User: I have a 67-residue minibinder for a bacterial methylated-DNA--protein-cysteine methyltransferase.

Target: MNAAAPSEVRSIDWYESPVGPLIARATDSALCGLSFCDADRLQERLHELRERHAMTLQAGSNRVLNDLRVQLAEYFAGQRQTFTMSLRSPGTPFQERVWAALCEIPYGETWSYLQLAVRIGDALATRAVGYANGANPIAIVIPCHRVINADGGDGGYGGGLWRKRILLDLERGQGSLAL

Starting binder: MTRRERRRLDRKRERAYELLGMLIAHIDAYPDDEEEREEWEERWREFLRRWLEALRAVREEKARIRQ

Computed backbone of the complex, before any changes:
């Protein structure tokens, strides 16, 4: 009988932020998602989540989401550089290598797509790295906004370049953002 | 924060959670029949609009309490 596979209850909560509302999901032990609440994409994201994980989603907070609320407030105030909650973001092996490498990019720094490709051991995979960067399920905490073009241009960002610019400016010390 | 202010904030947060729950439940009702999808999408957009309004109400209430 496989009905008791560890289907942890995943709570869903939201946060106000200087980059718009954020929606987050977590088990009792790990953050699983953090996304911008763009109306155009929210339906797709929630539908995909239902298809992948069966319906163990529940609106409400938990310890992980409460910790994230505090840490995001500190981050946008310019008072926090690293996030401390455990992450659970399953993907393909390639995606997971890229996301892990993203977490190595220090606050206030950026890497090029090529630097990221080299870091994961495949300098020829720059385009594939860009796609994996865009598939990041945990915005901000897995810092995909810290990857830019080699010429200094911003590149792409699934949440919109205006959000990427705000995040980069914050991390470069060009302002603190109040919630 | 006064007890009255806390209760008012809690009601606004509760409304926001209720609407998020409705959005989640509405996904479960996604129709297999393409003919029904337009109505489903209209309700989705209405629930989303109401949820965003509820989020704004929470933000405004928190700002009012800070005064």
């Amino acid at each position: 009988m496989n009905a008791a596979a560890p289907s942890e209850v995943r709570s869903i909560d939201w946060y106000e932020s200087p980059v718009g509302p954020l929606i987050a999901r977590a088990t009792d032990s790990a953050l699983c998602g953090l996304s911008f609440c763009d109306a155009d994409r929210l339906q797709e994201r929630l539908h995909e989540l239902r298809e992948r994980h069966a319906m163990t989603l529940q609106a409400g907070s938990n310890r992980v989401l409460n910790d994230l609320r505090v840490q995001l407030a500190e981050y946008f105030a310019g008072q926090r550089q690293t996030f401390t909650m455990s992450l659970r973001s399953p993907g393909t092996p390639f995606q997971e290598r890229v996301w892990a490498a993203l977490c190595e990019i220090p606050y206030g720094e950026t890497w090029s797509y090529l630097q990221l490709a080299v870091r994961i051991g495949d300098a020829l995979a720059t385009r594939a790295v860009g796609y994996a960067n865009g598939a990041n399920p945990i915005a901000i905490v897995i810092p995909c906004h810290r990857v830019i073009n080699a010429d200094g241009g911003d590149g792409g960002y699934g949440g919109g370049l205006w959000r990427k610019r705000i995040l980069l400016d914050l991390e470069r010390g060009q302002g603190s953002l109040a919630l | 924060m006064t007890r009255r202010e806390r209760r008012r904030l809690d009601r606004k947060r509760e409304r926001a959670y209720e609407l998020l729950g409705m959005l989640i439940a509405h996904i479960d009702a996604y129709p297999d029949d393409e003919e029904e999808r337009e109505e489903w999408e209209e309700r989705w957009r209405e629930f989303l609009r109401r949820w965003l309004e509820a989020l704004r109400a929470v933000r405004e209430e928190k700002a009012r309490i800070r005064q």

How does it sit on the target?

Model: It uses two helices. On the first, Ala16 and Tyr17 meet the target's strand residues Trp14 and Asp13, Leu20 and Ile24 lie against target Ala59, and Ile27 and Asp28 reach Arg50 on a target helix. On the second, Trp44 rests on target Gln43 and Leu46, while Trp51, Leu55 and Val58 gather around target Trp14. All these complexes are computed models, and the binding outcomes are predictions, not measurements.

User: Is the mutant with histidine in place of Tyr17 a stronger or weaker binder than the start?

Model: Much stronger, by prediction, so it becomes the working design. Tyrosine lies against target Asp13 and hydrogen bonds to it, whereas histidine only grazes target Asp13 and Trp14. Binder Tyr30 also gains contact with target Arg50. Improvement despite a lost hydrogen bond suggests that tyrosine is too bulky here.

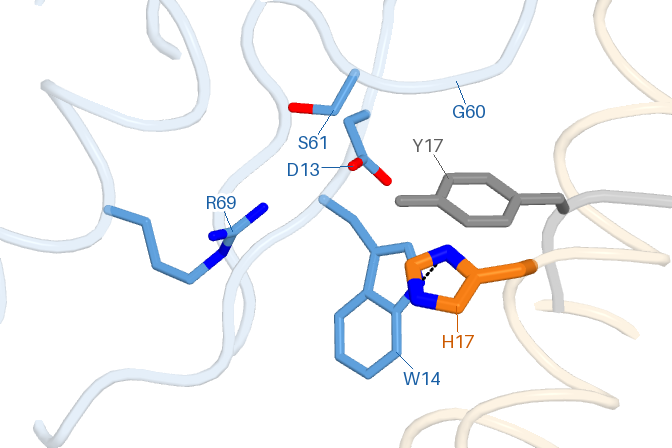
Histidine (orange) in place of Tyr17 (gray), with target residues including Asp13 and Trp14 in blue. These views use one predicted model apiece and draw its polar contacts as dashes; a bond that most other predictions lack is treated as absent in the text.

User: What does leucine in place of Lys62 do to binding?

Model: It weakens predicted binding greatly. Lysine, late in the second helix, forms a salt bridge with Glu16 in a target loop. Leucine has no charge and merely brushes target Leu179, so the missing charge pair is the likely cause.

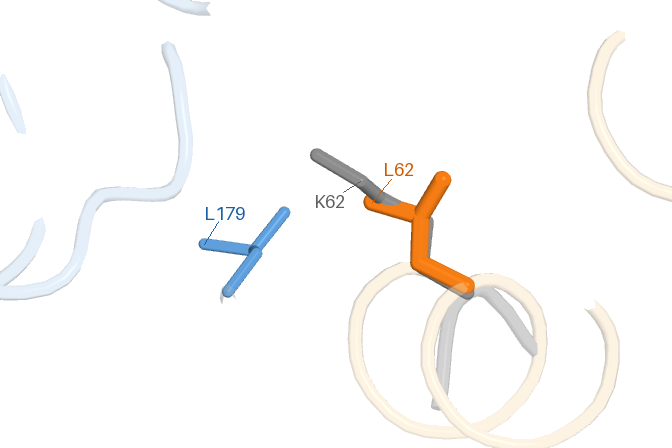
Leucine in place of Lys62 near target Leu179, with the earlier binder laid onto the new pose.

User: What happens when the binder carries leucine in place of Arg13?

Model: Binding is expected to deteriorate sharply. This first-helix arginine also pairs with target Glu16. Leucine lies against target Trp14 instead, and binder Trp40, Leu48 and Leu52 lose contacts. The new hydrophobic contact apparently cannot repay those losses.

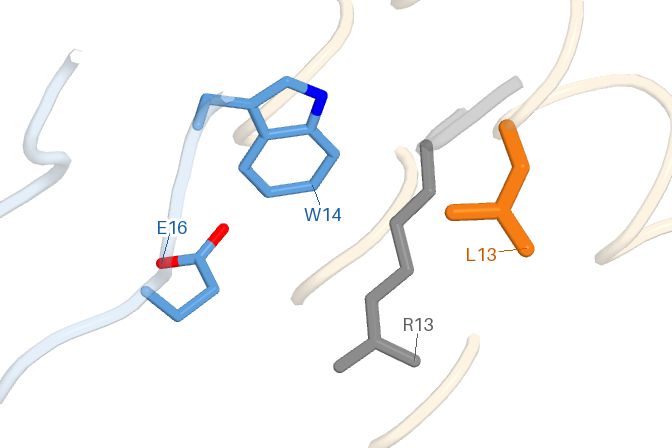
Leucine in place of Arg13, with target Trp14 and Glu16.

User: Is threonine in place of Arg45 harmful or helpful?

Model: Neither, the predictions suggest, so arginine stays. From the second helix it only skims target Gln43, and threonine makes no lasting contact, so there seems little to lose.

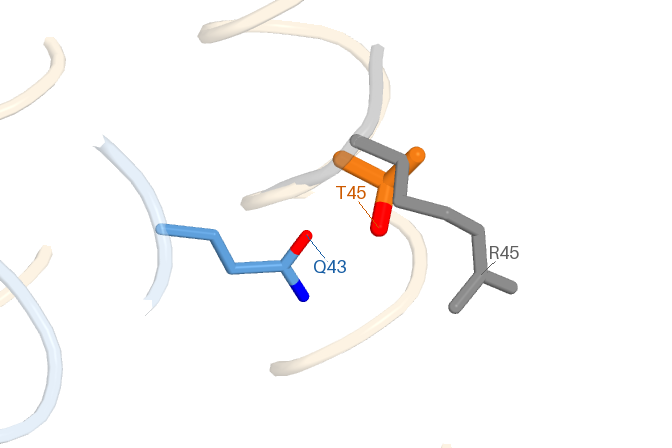
Threonine in place of Arg45, with target Gln43.

User: Where does the mutant with tyrosine in place of Leu55 stand against the working design?

Model: Behind it in predicted binding. Leucine fits against target Trp14, Pro21 and Cys37. Tyrosine keeps the first two, adds target Glu16 and Gly20, and hydrogen bonds to the backbone of target Ser17. However, binder Trp44 loses target Leu46, and binder Leu48 and Trp51 lose target Leu42. The larger ring may disturb packing along the helix.

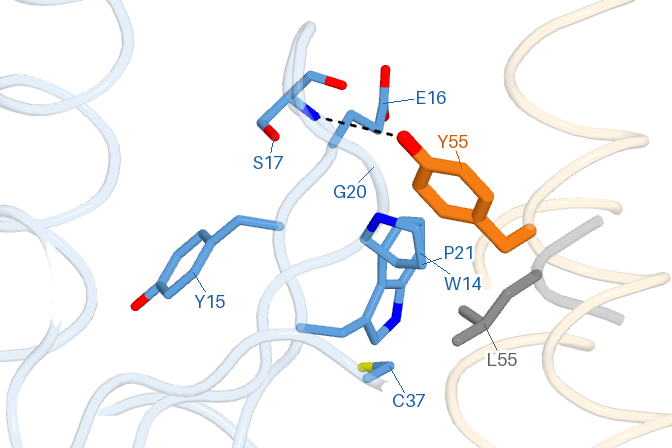
Tyrosine in place of Leu55, with target Trp14, Glu16, Ser17, Pro21 and Cys37.

User: Is it true, as my colleague thinks, that the mutant with tyrosine in place of Leu52 binds more poorly, or is it otherwise?

Model: The prediction agrees with your colleague. This second-helix leucine touches target Ala39, while tyrosine spreads over target Cys37, Asp38 and Ala39 and hydrogen bonds to their backbone. These added contacts do not explain the decline.

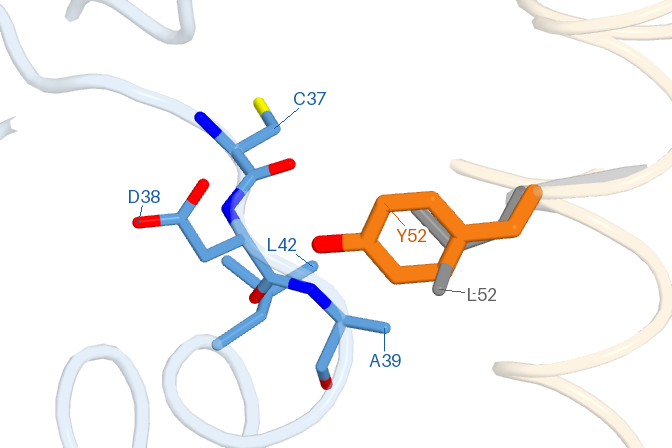
Tyrosine in place of Leu52, with target Cys37, Asp38, Ala39 and Leu42.

User: Does leucine in place of Glu41 make a stronger or weaker binder?

Model: A far weaker one, as modelled. The second-helix glutamate lightly touches target Gln43 and His47, polar neighbours that may suit it better than leucine. The mutant cannot be placed reliably, so that explanation is tentative.

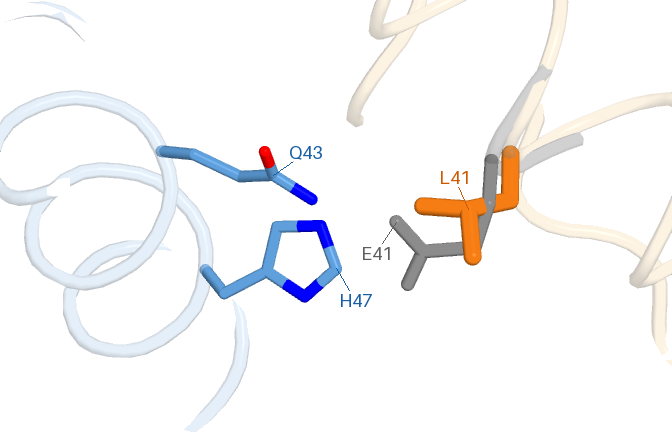
Leucine in place of Glu41, laid onto the earlier pose, with target Gln43 and His47.

User: What does tryptophan in place of Ala16 do to binding?

Model: It severely weakens computed binding. Alanine's methyl group sits directly against target Trp14, probably leaving no room for a double ring. The mutant has no trustworthy pose in which to check this.

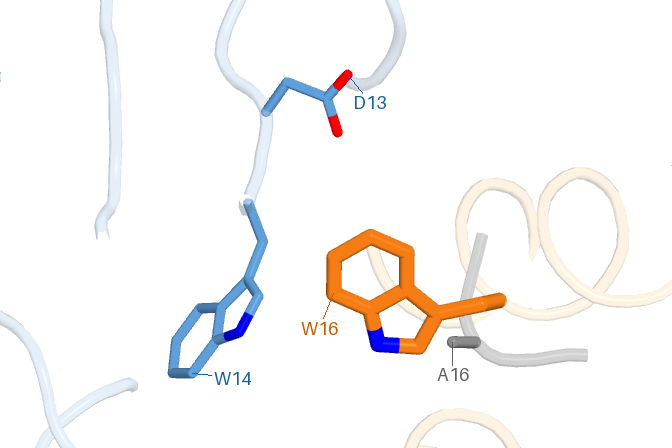
Tryptophan in place of Ala16, with target Asp13 and Trp14.

User: What happens with serine in place of His17?

Model: Binding is predicted to improve, and serine joins the working design. Where histidine only grazes the target strand, serine hydrogen bonds to its Trp14. Binder Arg13 also reaches that tryptophan, although binder Trp40 loses target His47. A small polar side chain seems to suit this close approach.

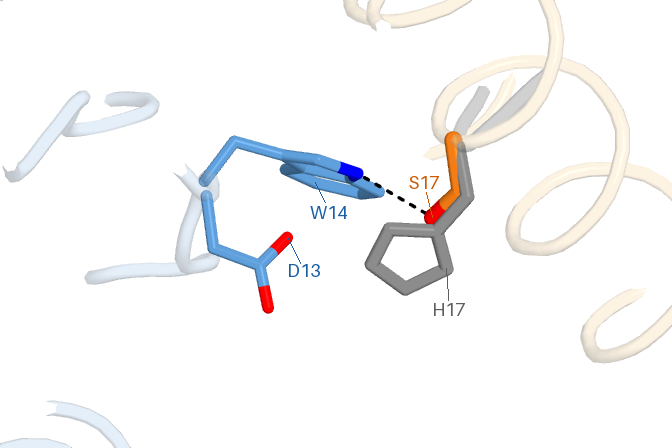
Serine in place of His17, with target Asp13 and Trp14.

User: Is phenylalanine in place of Trp44 harmful or helpful?

Model: Helpful, by prediction, so this substitution is kept too. In the design it replaces, tryptophan rests on target Leu46, whereas phenylalanine meets Gln43, Leu46 and His47 along the target helix. Binder Ile27 also gains target Leu46, Leu49 and Leu57. The smaller ring may let both binder helices settle more snugly.

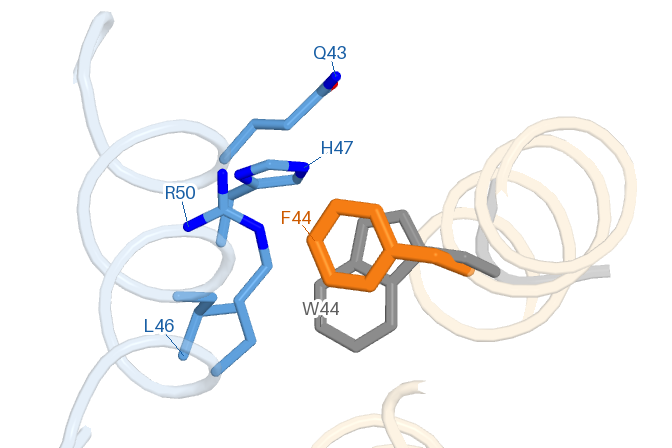
Phenylalanine in place of Trp44, with target Gln43, Leu46, His47 and Arg50.

User: Where does threonine in place of Arg45 stand against this updated working design?

Model: Level with it in modelled binding, so it is not adopted. Both side chains just brush target Gln43. Binder Arg59 gains contact with target Pro21, without evident benefit.

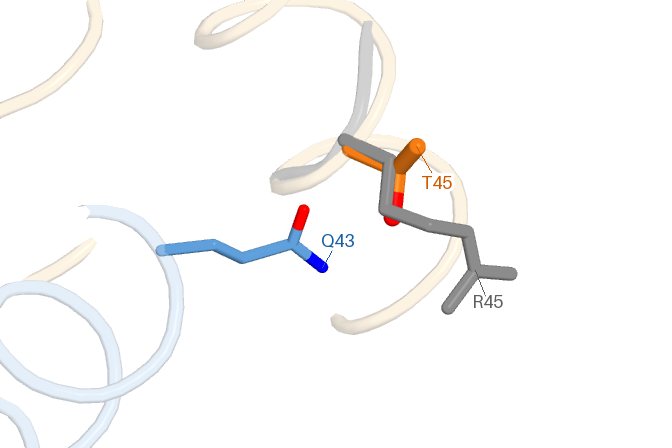
Threonine in place of Arg45, beside target Gln43.

User: My colleague thinks tyrosine in place of Leu55 would weaken this design. Does that hold here?

Model: Yes, and the predicted loss is large. Tyrosine again gives up target Cys37 and hydrogen bonds to the backbone of target Ser17. The binder shifts, gaining some contacts, but its Arg13, Ile24 and Ile27 lose packing against target Glu16, Gln58 and Leu49, respectively. The ring seems to fit only at a cost elsewhere.

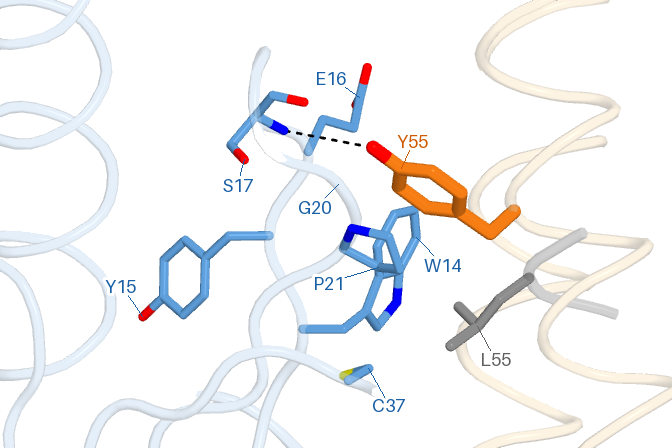
Tyrosine in place of Leu55, among target Trp14, Glu16, Ser17, Pro21 and Cys37.

User: Is the mutant with tryptophan in place of Val58 stronger or weaker?

Model: Weaker, according to the model. Valine touches target Trp14 and Glu16, and tryptophan adds target Pro21. But binder Arg13 loses its salt bridge to target Glu16, and binder Arg59 comes near the similarly positive target Arg163. Poorer electrostatics may outweigh the extra packing.

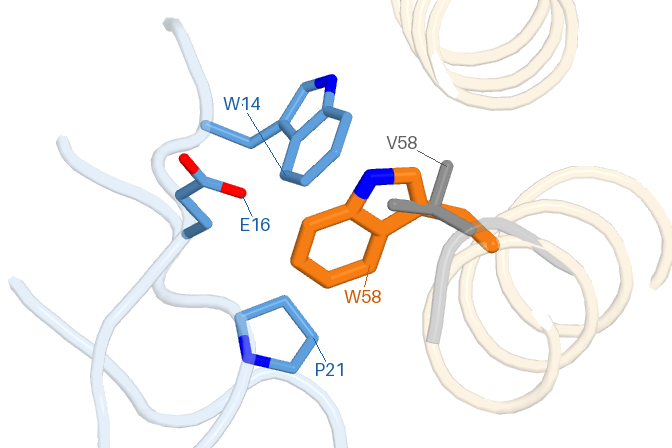
Tryptophan in place of Val58, with target Trp14, Glu16 and Pro21.

User: What does lysine in place of Leu55 do?

Model: It weakens predicted binding drastically, and no dependable pose emerges. Leucine covers the largely nonpolar patch of target Trp14, Pro21 and Cys37, where burying a charge would probably be costly.

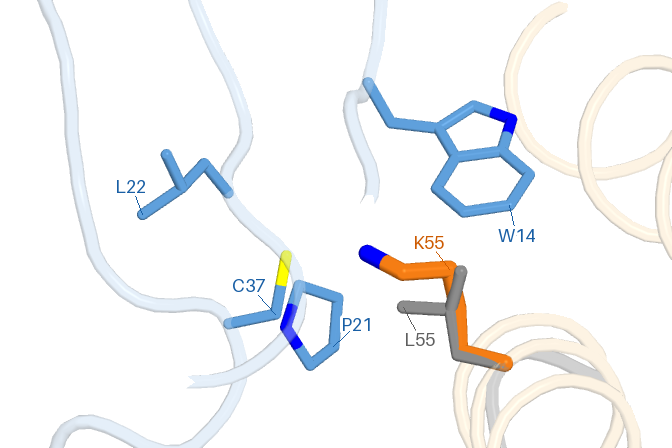
Lysine in place of Leu55, laid onto the earlier pose, with target Trp14, Pro21, Leu22 and Cys37.

User: What happens when the binder carries valine in place of Leu20?

Model: Binding is expected to fall steeply. In the working design, leucine presses against target Asp13 and Trp14, while valine scarcely reaches target Ile12 and Trp14. It is probably too short, and its branching next to the backbone also suits a helix less well.

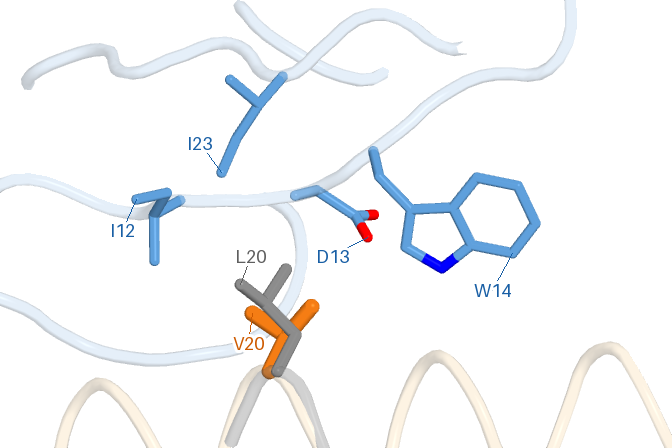
Valine in place of Leu20, with target Ile12, Asp13, Trp14 and Ile23.

User: Is tyrosine in place of Arg45 harmful or helpful?

Model: Neither, as computed, and arginine remains. Arginine skims target Gln43, and tyrosine makes only glancing contact with it and target His47. Binder Phe44 loses target Gln43 at no apparent cost.

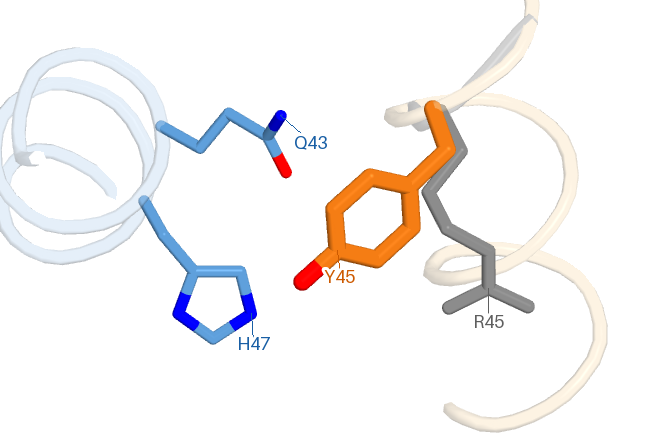
Tyrosine in place of Arg45, with target Gln43 and His47.

User: Which design is best overall?

Model: The one with serine in place of Tyr17 and phenylalanine in place of Trp44. It is predicted to bind far better than the start, and its interface is modelled with confidence.

Final binder: MTRRERRRLDRKRERASELLGMLIAHIDAYPDDEEEREEWEERFREFLRRWLEALRAVREEKARIRQ

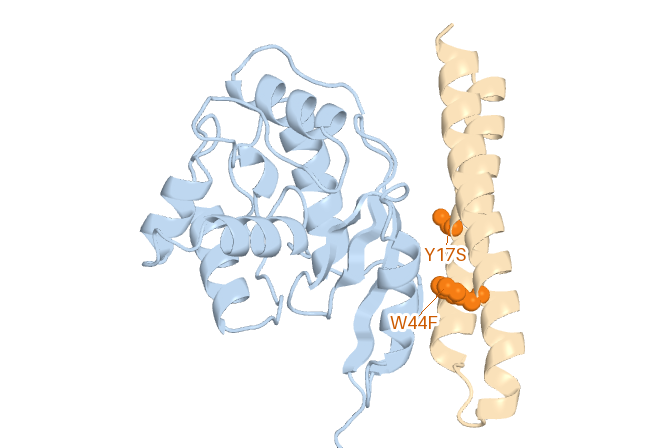
The final complex, with the target pale blue, the binder pale orange and the side chains that differ from the start as orange spheres.

User: What does this target want from a binder?

Model: The predictions favor a close fit around target Trp14. On the binder, that means a small Ala16, a small hydrogen-bonding Ser17, the full reach of Leu20, and aliphatic Leu55 and Val58. They also favor positive charges at binder positions 13 and 62 to pair with target Glu16.

Along the target helix, they prefer the binder's Phe44 to tryptophan and keep its polar Glu41, which hydrogen bonds to target His47 in the final model. Binder Ile24, Ile27, Trp40, Leu48 and Trp51 add hydrophobic packing, though no mutant tests them, and position 45 tolerates both threonine and tyrosine.

They argue against large rings at binder positions 16, 17, 52, 55 and 58, a shorter side chain at 20, lysine at 55, and leucine replacing the charges at 13, 41 or 62. Extra contacts at one position are a poor guide unless the rest of the interface holds.